Substitutions in a nanobody against a Sel1 repeat protein

The target was a Sel1 repeat family protein from Panagrolaimus sp. PS1159.

Target sequence, possibly a single domain: MGGINEAQHALGLAYEYGIGINKDCQKAAKWYEKAVKKGFIASAYKLGELYSNGLGVEKSDIKAFYHFKFGADEGDTEAMINLANSYIIADGTEKL

Starting nanobody, numbered sequentially along the chain: EVQLVESGGGLVQPGGSLRLSCAASGRKATHHTVGWFRQAPGQEREFVALIAVDTIRGDYSDSAKGRFTISRDNAKNTVYLQMNSLKPEDTGVYFCAAENNDGSAMRYWGQGTQVTVSS

Predicted starting complex, target first:
């Protein structure tokens, strides 16, 4: 796992958290998207988080859900947890 | 651990070329993703190019595409940045950085090398 997709994900993390460069969640989303297209599924969870919170992208629970589901369908544990929480919130107290 | 040393910076005229080197030493120095970043005076550090550990292909910022080429020589544990068609806005201190394995952001940083594009 040392391919270009992992490098793109790492750059996404650097932009999201401001590691060595200034924080820029819009660029973070762009680099995560590249990583997902190259098969780095963990970036789908990160994209879901950005959409869920409107960080660098227009807030969209629908897009967040689709990215979490894509990651979960590919076996990413963090995406599975967030997808399950989305169902609980929709069933329990809020219809998201 | 990985130690990184940049070299190859200097003064060039617009339209000129420079090749920067990022020499790595230490354990498994050739097994890290390496990126080039730059910082102009009074500005924030920005991404320029990166090259993954297991590929000869790199990826680039929009400002670098078509002008800069990143490459790796594993025998020398060195990553290069060939910069062509240099412009005054390319002026700055250029840093190389290496990713810690397993998805960490860039952990190891060099000291930087100055590039000045001016007539």
């Amino acid at each position: 796992m040392g391919g270009i997709n992992e490098a793109q994900h790492a750059l996404g993390l650097a932009y999201e958290y401001g590691i060595g460069i200034n924080k820029d969640c819009q660029k973070a989303a762009k680099w995560y998207e590249k990583a997902v297209k190259k098969g780095f599924i963990a970036s789908a969870y990160k994209l879901g988080e950005l959409y869920s919170n409107g960080l660098g992208v227009e807030k969209s629970d629908i897009k967040a859900f689709y990215h979490f589901k894509f990651g979960a369908d590919e076996g990413d544990t963090e995406a599975m947890i967030n997808l399950a929480n989305s169902y609980i919130i929709a069933d329990g107290t809020e219809k998201l | 651990e990985v130690q990184l040393v940049e070299s190859g910076g200097g003064l060039v005229q617009p339209g000129g070329s420079l090749r920067l080197s990022c020499a790595a030493s230490g354990r498994k120095a050739t097994h890290h993703t390496v990126g080039w970043f730059r910082q102009a005076p009074g500005q924030e550090r920005e991404f320029v190019a990166l090259i993954a550990v297991d590929t000869i292909r790199g990826d680039y910022s929009d400002s670098a595409k078509g002008r800069f080429t990143i490459s790796r020589d594993n025998a020398k544990n060195t990553v290069y940045l060939q910069m062509n068609s240099l412009k005054p806005e390319d002026t700055g201190v250029y840093f190389c950085a290496a990713e810690n394995n397993d998805g960490s952001a860039m952990r190891y940083w060099g000291q930087g090398t100055q590039v000045t594009v001016s007539s």

All structures and binding outcomes described here were computed, and none was measured in an experiment.

Design 1. The starting nanobody, the first incumbent, received A52S and D59E in CDR2. A52 had rested against target G3 and I4, while D59 lay against target W31, hydrogen-bonded to Q8 and formed a salt bridge with K34. The design ranked far lower and could not be placed reliably on the target. A hydroxyl may have been unwelcome beside I4, or the longer glutamate may have misaligned the polar contacts.

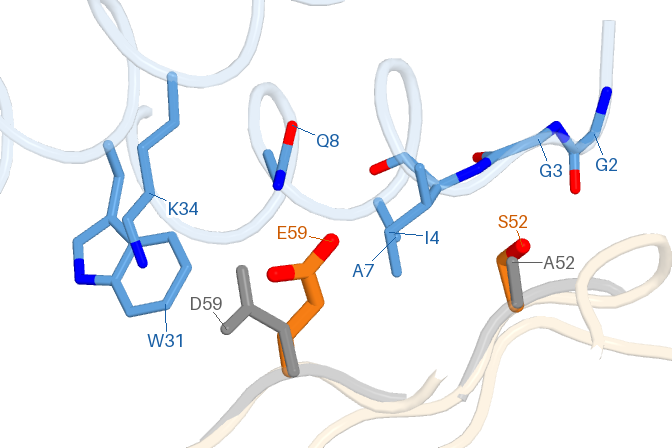
A52S and D59E laid onto the earlier pose near target G3, I4, Q8, W31 and K34, with old side chains gray, new ones orange and target residues blue. In every panel, a dashed line is a polar contact in that particular model; the text follows the consensus of the predictions, so the two can differ.

Design 2. T33F changed a CDR1 residue that touched target A7, and A52L enlarged the alanine beside target G3 and I4. Together they were predicted to impair binding severely. No dependable complex emerged. Crowding near the start of the target chain was a plausible cause, though either substitution could have been responsible.

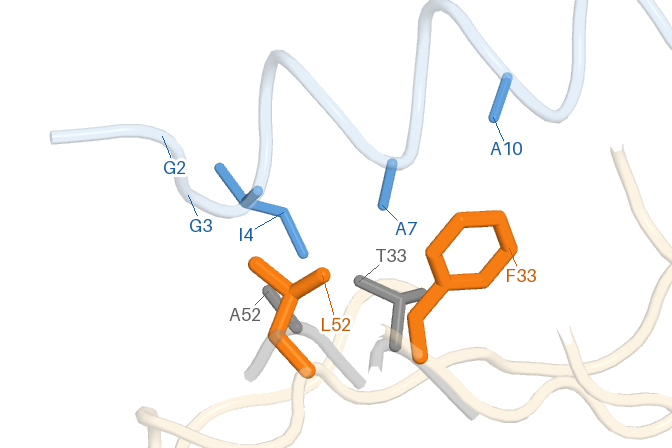
T33F and A52L beside target G3, I4, A7 and A10.

Design 3. A52V alone altered the contact with target G3 and I4. It ranked far below the incumbent, with no trustworthy binding geometry. Since valine is also nonpolar, the likely problem was shape: a branched side chain may not have fitted where alanine's methyl group approached the target.

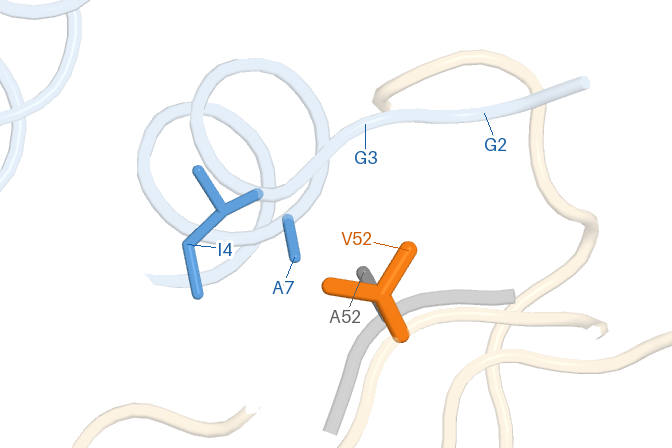
A52V near target G2, G3, I4 and A7.

Design 4. In CDR3, A105V replaced an alanine lying against target A14 and I19. The ranking was essentially unchanged, and the incumbent stayed. Valine kept I19 and exchanged A14 for L13. Elsewhere, the backbone of binder G103 lost its hydrogen bond to target E6, while binder E99 no longer sat near that like charge. This hydrophobic patch apparently had room for valine, with gains and losses perhaps cancelling.

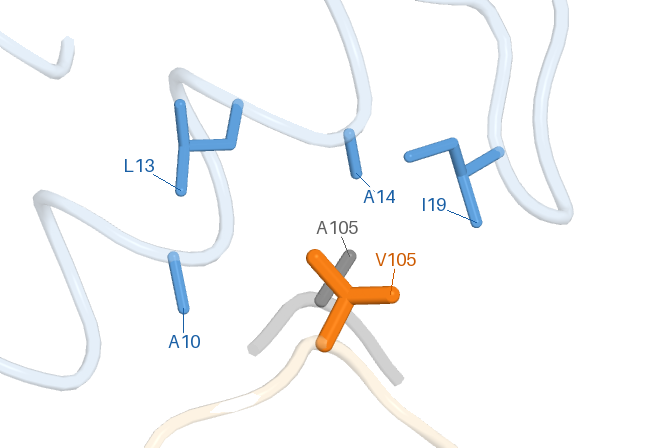
A105V among target A10, L13, A14 and I19.

Design 5. This design combined G58Y, D59S and E99I. G58 had only grazed target I4, D59 had engaged target Q8, W31 and K34, and E99 had touched target A10 while lying near the negative E6. Predicted binding was greatly impaired, and the model found no convincing placement. Serine could not preserve the salt bridge, and tyrosine removed glycine's backbone freedom. Either might have outweighed any relief of repulsion at position 99.

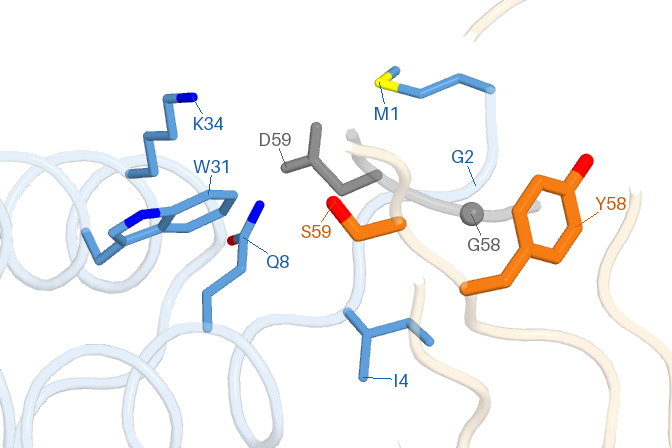
G58Y and D59S near target I4, Q8, W31 and K34.

Design 6. D102N neutralized a CDR3 aspartate in marginal contact with target E6. The design ranked lower, and its position on the target was uncertain. Removing a negative charge near a glutamate might have been expected to help, so the contacts did not explain this result.

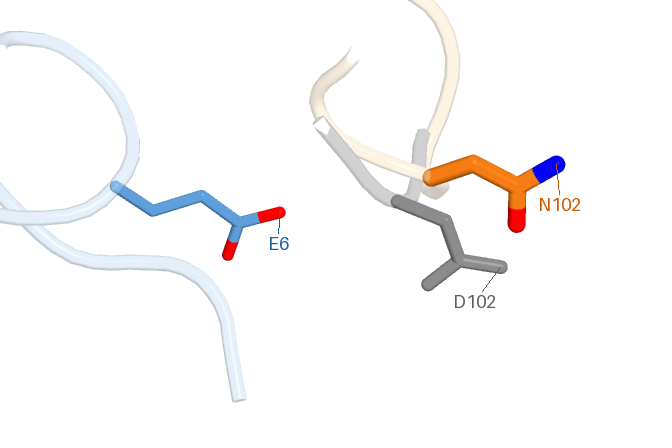
D102N beside target E6.

Design 7. G58F, D59T and G103Y were made together. They replaced the glycine brushing target I4, the aspartate engaging target Q8, W31 and K34, and the glycine whose backbone bonded to target E6. The combination fell far lower in rank and yielded no credible complex. Aromatic rings may have strained or crowded both loops, and threonine lacked the charge to pair with K34, but these effects could not be separated.

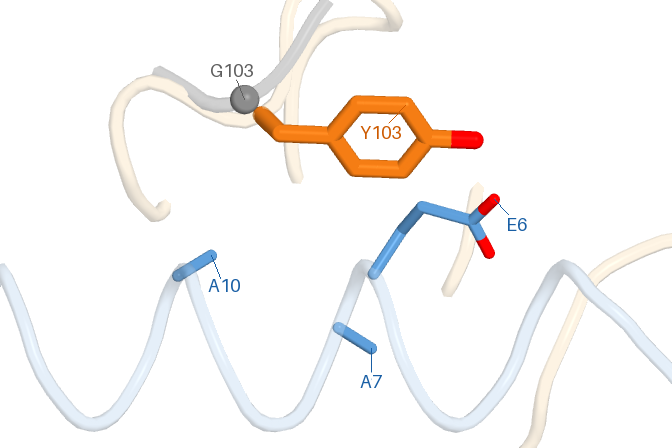
G103Y near target E6, A7 and A10.

Design 8. S104P and A105S changed adjacent CDR3 residues, the first lightly touching target A10 and the second resting on target A14 and I19. A large impairment of binding was predicted. With the binding geometry unresolved, the cause could only be guessed: proline may have distorted the loop, or serine may have suited the hydrophobic patch poorly.

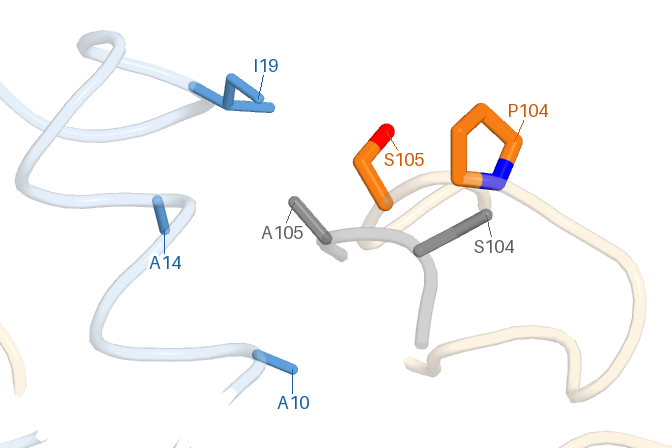
S104P and A105S laid onto the earlier pose beside target A10, A14 and I19.

Design 9. T33Y enlarged the threonine touching target A7, and D102R reversed the charge at the edge of target E6. The pair was predicted to improve binding greatly, and this design became the incumbent. Y33 spread across target E6, A7 and A10, while R102 lay against E6 and formed a salt bridge with it. Backbone hydrogen bonds from binder V53 to target G2 and binder G103 to target E6 were lost, as was the unfavorable approach of binder E99 to E6. Broader coverage of the helix and complementary charge probably outweighed the losses, although neither substitution was tested alone.

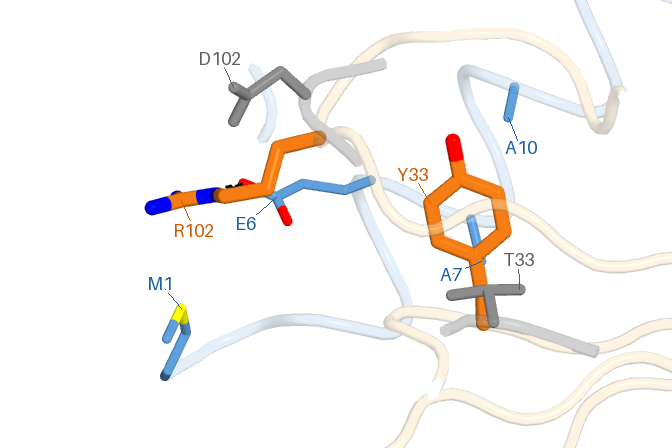
T33Y and D102R with target E6, A7 and A10.

Design 10. H32F, L50Y and G103L were added to the new incumbent. There, H32 in CDR1 hydrogen-bonded to target E6, L50 in CDR2 contacted target A7 and Q8, and G103 skimmed target H9 and L13. The design ranked much lower and had no reliable docked arrangement. Phenylalanine could not make histidine's hydrogen bond, and the other two substitutions may have put too much bulk against the helix.

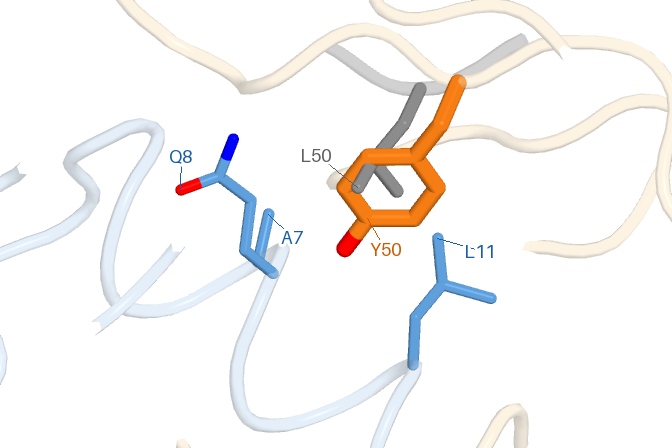
L50Y facing target A7, Q8 and L11.

Design 11. N101T changed a CDR3 residue with no persistent target contact. It was predicted to impair binding. Threonine made no lasting contact either, so any explanation, such as altered loop shape, remained speculative.

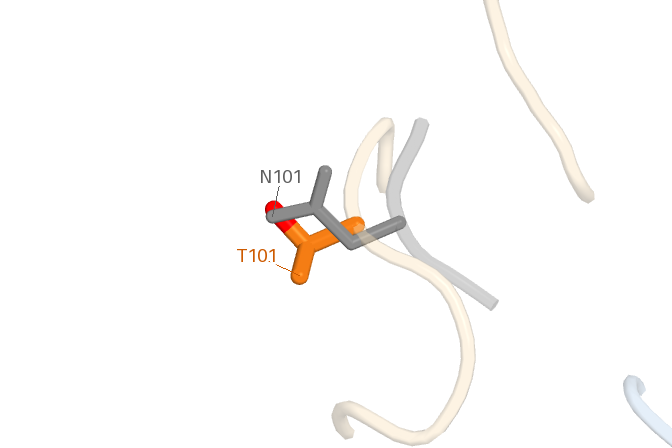
N101T, with no target residue near enough to be drawn.

Design 12. A52N replaced the alanine against target G3 and I4, and R102P replaced the arginine paired with target E6. The result ranked far beneath the incumbent, without a well-defined complex. Proline could not form the salt bridge, and asparagine brought polar bulk to a seemingly tight site. Both may have contributed.

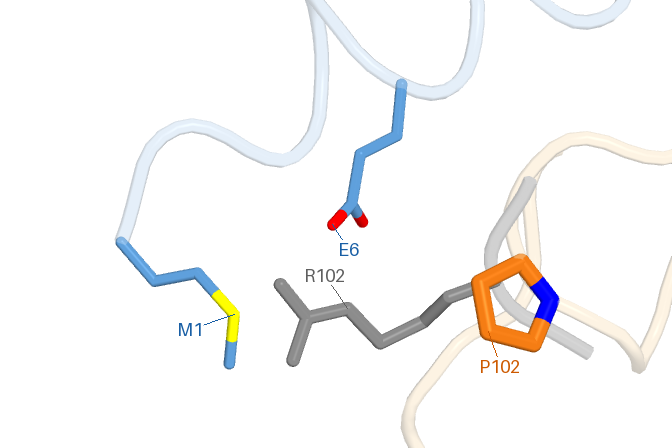
R102P laid onto the earlier pose near target M1 and E6.

Design 13. G103P altered the glycine that lightly touched target H9 and L13. Binding was predicted to be strongly impaired, and the nanobody could not be positioned with confidence. Like the earlier tyrosine and leucine variants, this was consistent with CDR3 needing glycine's small size or flexibility here, and this time the substitution stood alone.

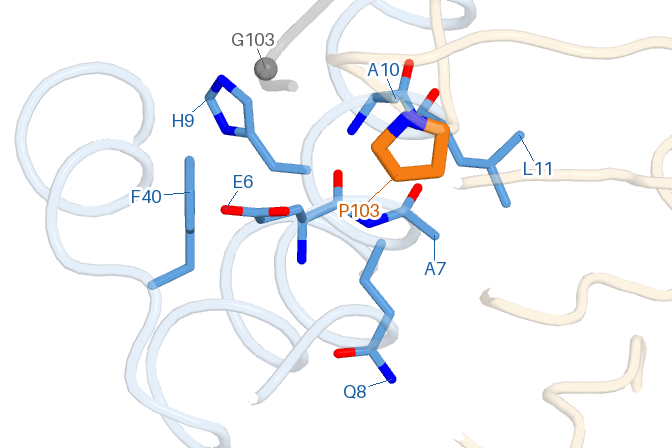
G103P near target E6, H9, A10 and L11.

Design 14. R57E, N101T and R107L were introduced together. R57 in CDR2 had grazed target I4, while N101 and R107 in CDR3 had no consistent target partner. This design ranked higher and replaced the incumbent. E57 still only brushed I4, T101 remained out of steady contact, and L107 just reached target I19. These faint contacts explained little. Arginine 57 had been near target K38 in the starting design, so charge reversal may have helped. Because N101T alone had ranked lower, the gain more likely involved the other substitutions.

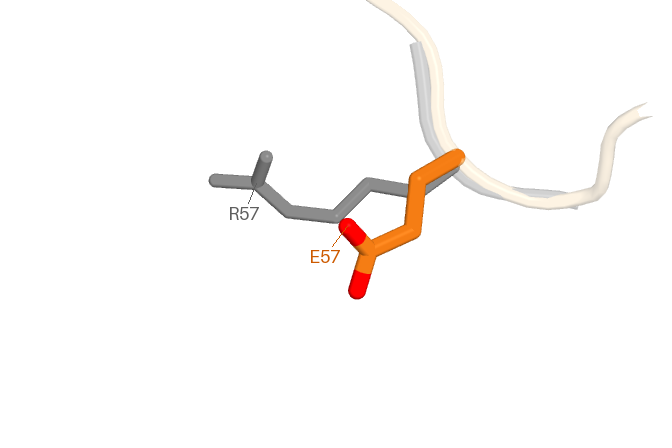
R57E, with no target residue near enough to be drawn.

Design 15. I56G removed a CDR2 side chain that made no sustained contact with the target. The substitution was predicted to improve binding and was carried forward. G56 made no such contact either, but its neighbors shifted: binder E57 formed a salt bridge with target K38, and E57 and D59 settled against target I4 as binder T55 left it. Glycine probably let the loop adopt a shape that brought E57 to the lysine.

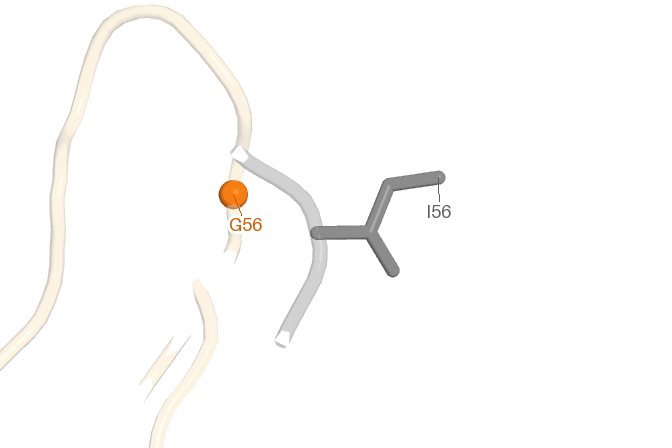
I56G, with no target residue near enough to be drawn.

Design 16. A52D and A105V changed the alanine against target G3 and I4 and the alanine against target I19. The design ranked lower. D52 kept the same partners, and V105 reached target L13 and A14 as well as I19. Binder E44 gained a hydrogen bond to target N22, while binder M106 lost contact with target A10. A105V had been neutral in an earlier background, so suspicion fell mainly on placing a charge against nonpolar I4.

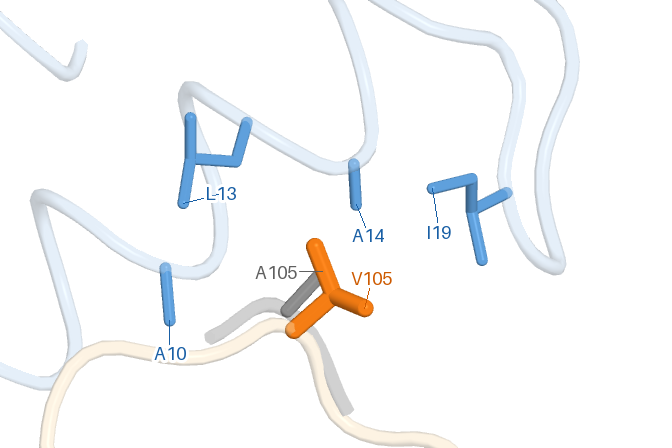
A105V beside target A10, L13, A14 and I19.

Design 15 was the best overall. It carried T33Y, I56G, R57E, N101T, D102R and R107L, ranked far higher than the starting nanobody, and had a confidently predicted interface.

Final sequence: EVQLVESGGGLVQPGGSLRLSCAASGRKATHHYVGWFRQAPGQEREFVALIAVDTGEGDYSDSAKGRFTISRDNAKNTVYLQMNSLKPEDTGVYFCAAENTRGSAMLYWGQGTQVTVSS

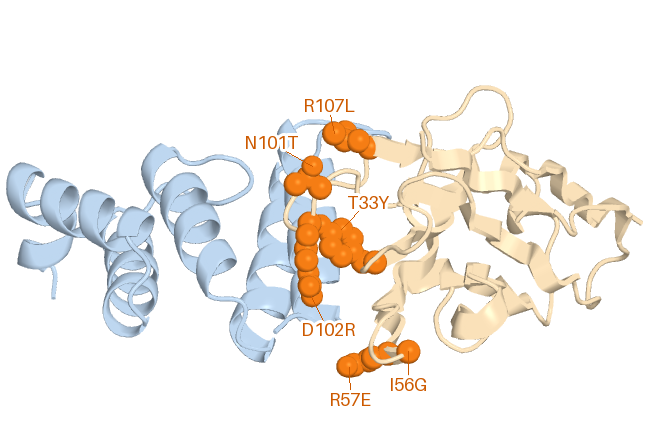
The final complex, with the target pale blue, the binder pale orange and side chains that differ from the start as orange spheres.

The predictions favored a binder that covered the target's first helix with nonpolar surface and matched the surrounding charges. Binder Y33 covered target E6, A7 and A10, supported by L50 on A7, Q8 and L11, and M106 on A10. In the binder's framework, F37 and F47 met target L11, with F47 also on W31, while F37, E44, R45 and W109 lined the target loop from G20 to N22; none of these framework residues was varied. The favored charges were positive at binder 102, opposite target E6, and negative at binder 57 and 59, opposite target K38 and K34, with D59 also bonding to Q8.

Small residues were favored elsewhere in the binder: alanine at 52, alanine or valine at 105, and glycine at 56 and 103. The predictions argued against branching at 52 and proline at 103. Less certainly, since these came only in combination, they also disfavored other replacements of A52 and G103, aromatic rings at 58, and any departure from aspartate at 59.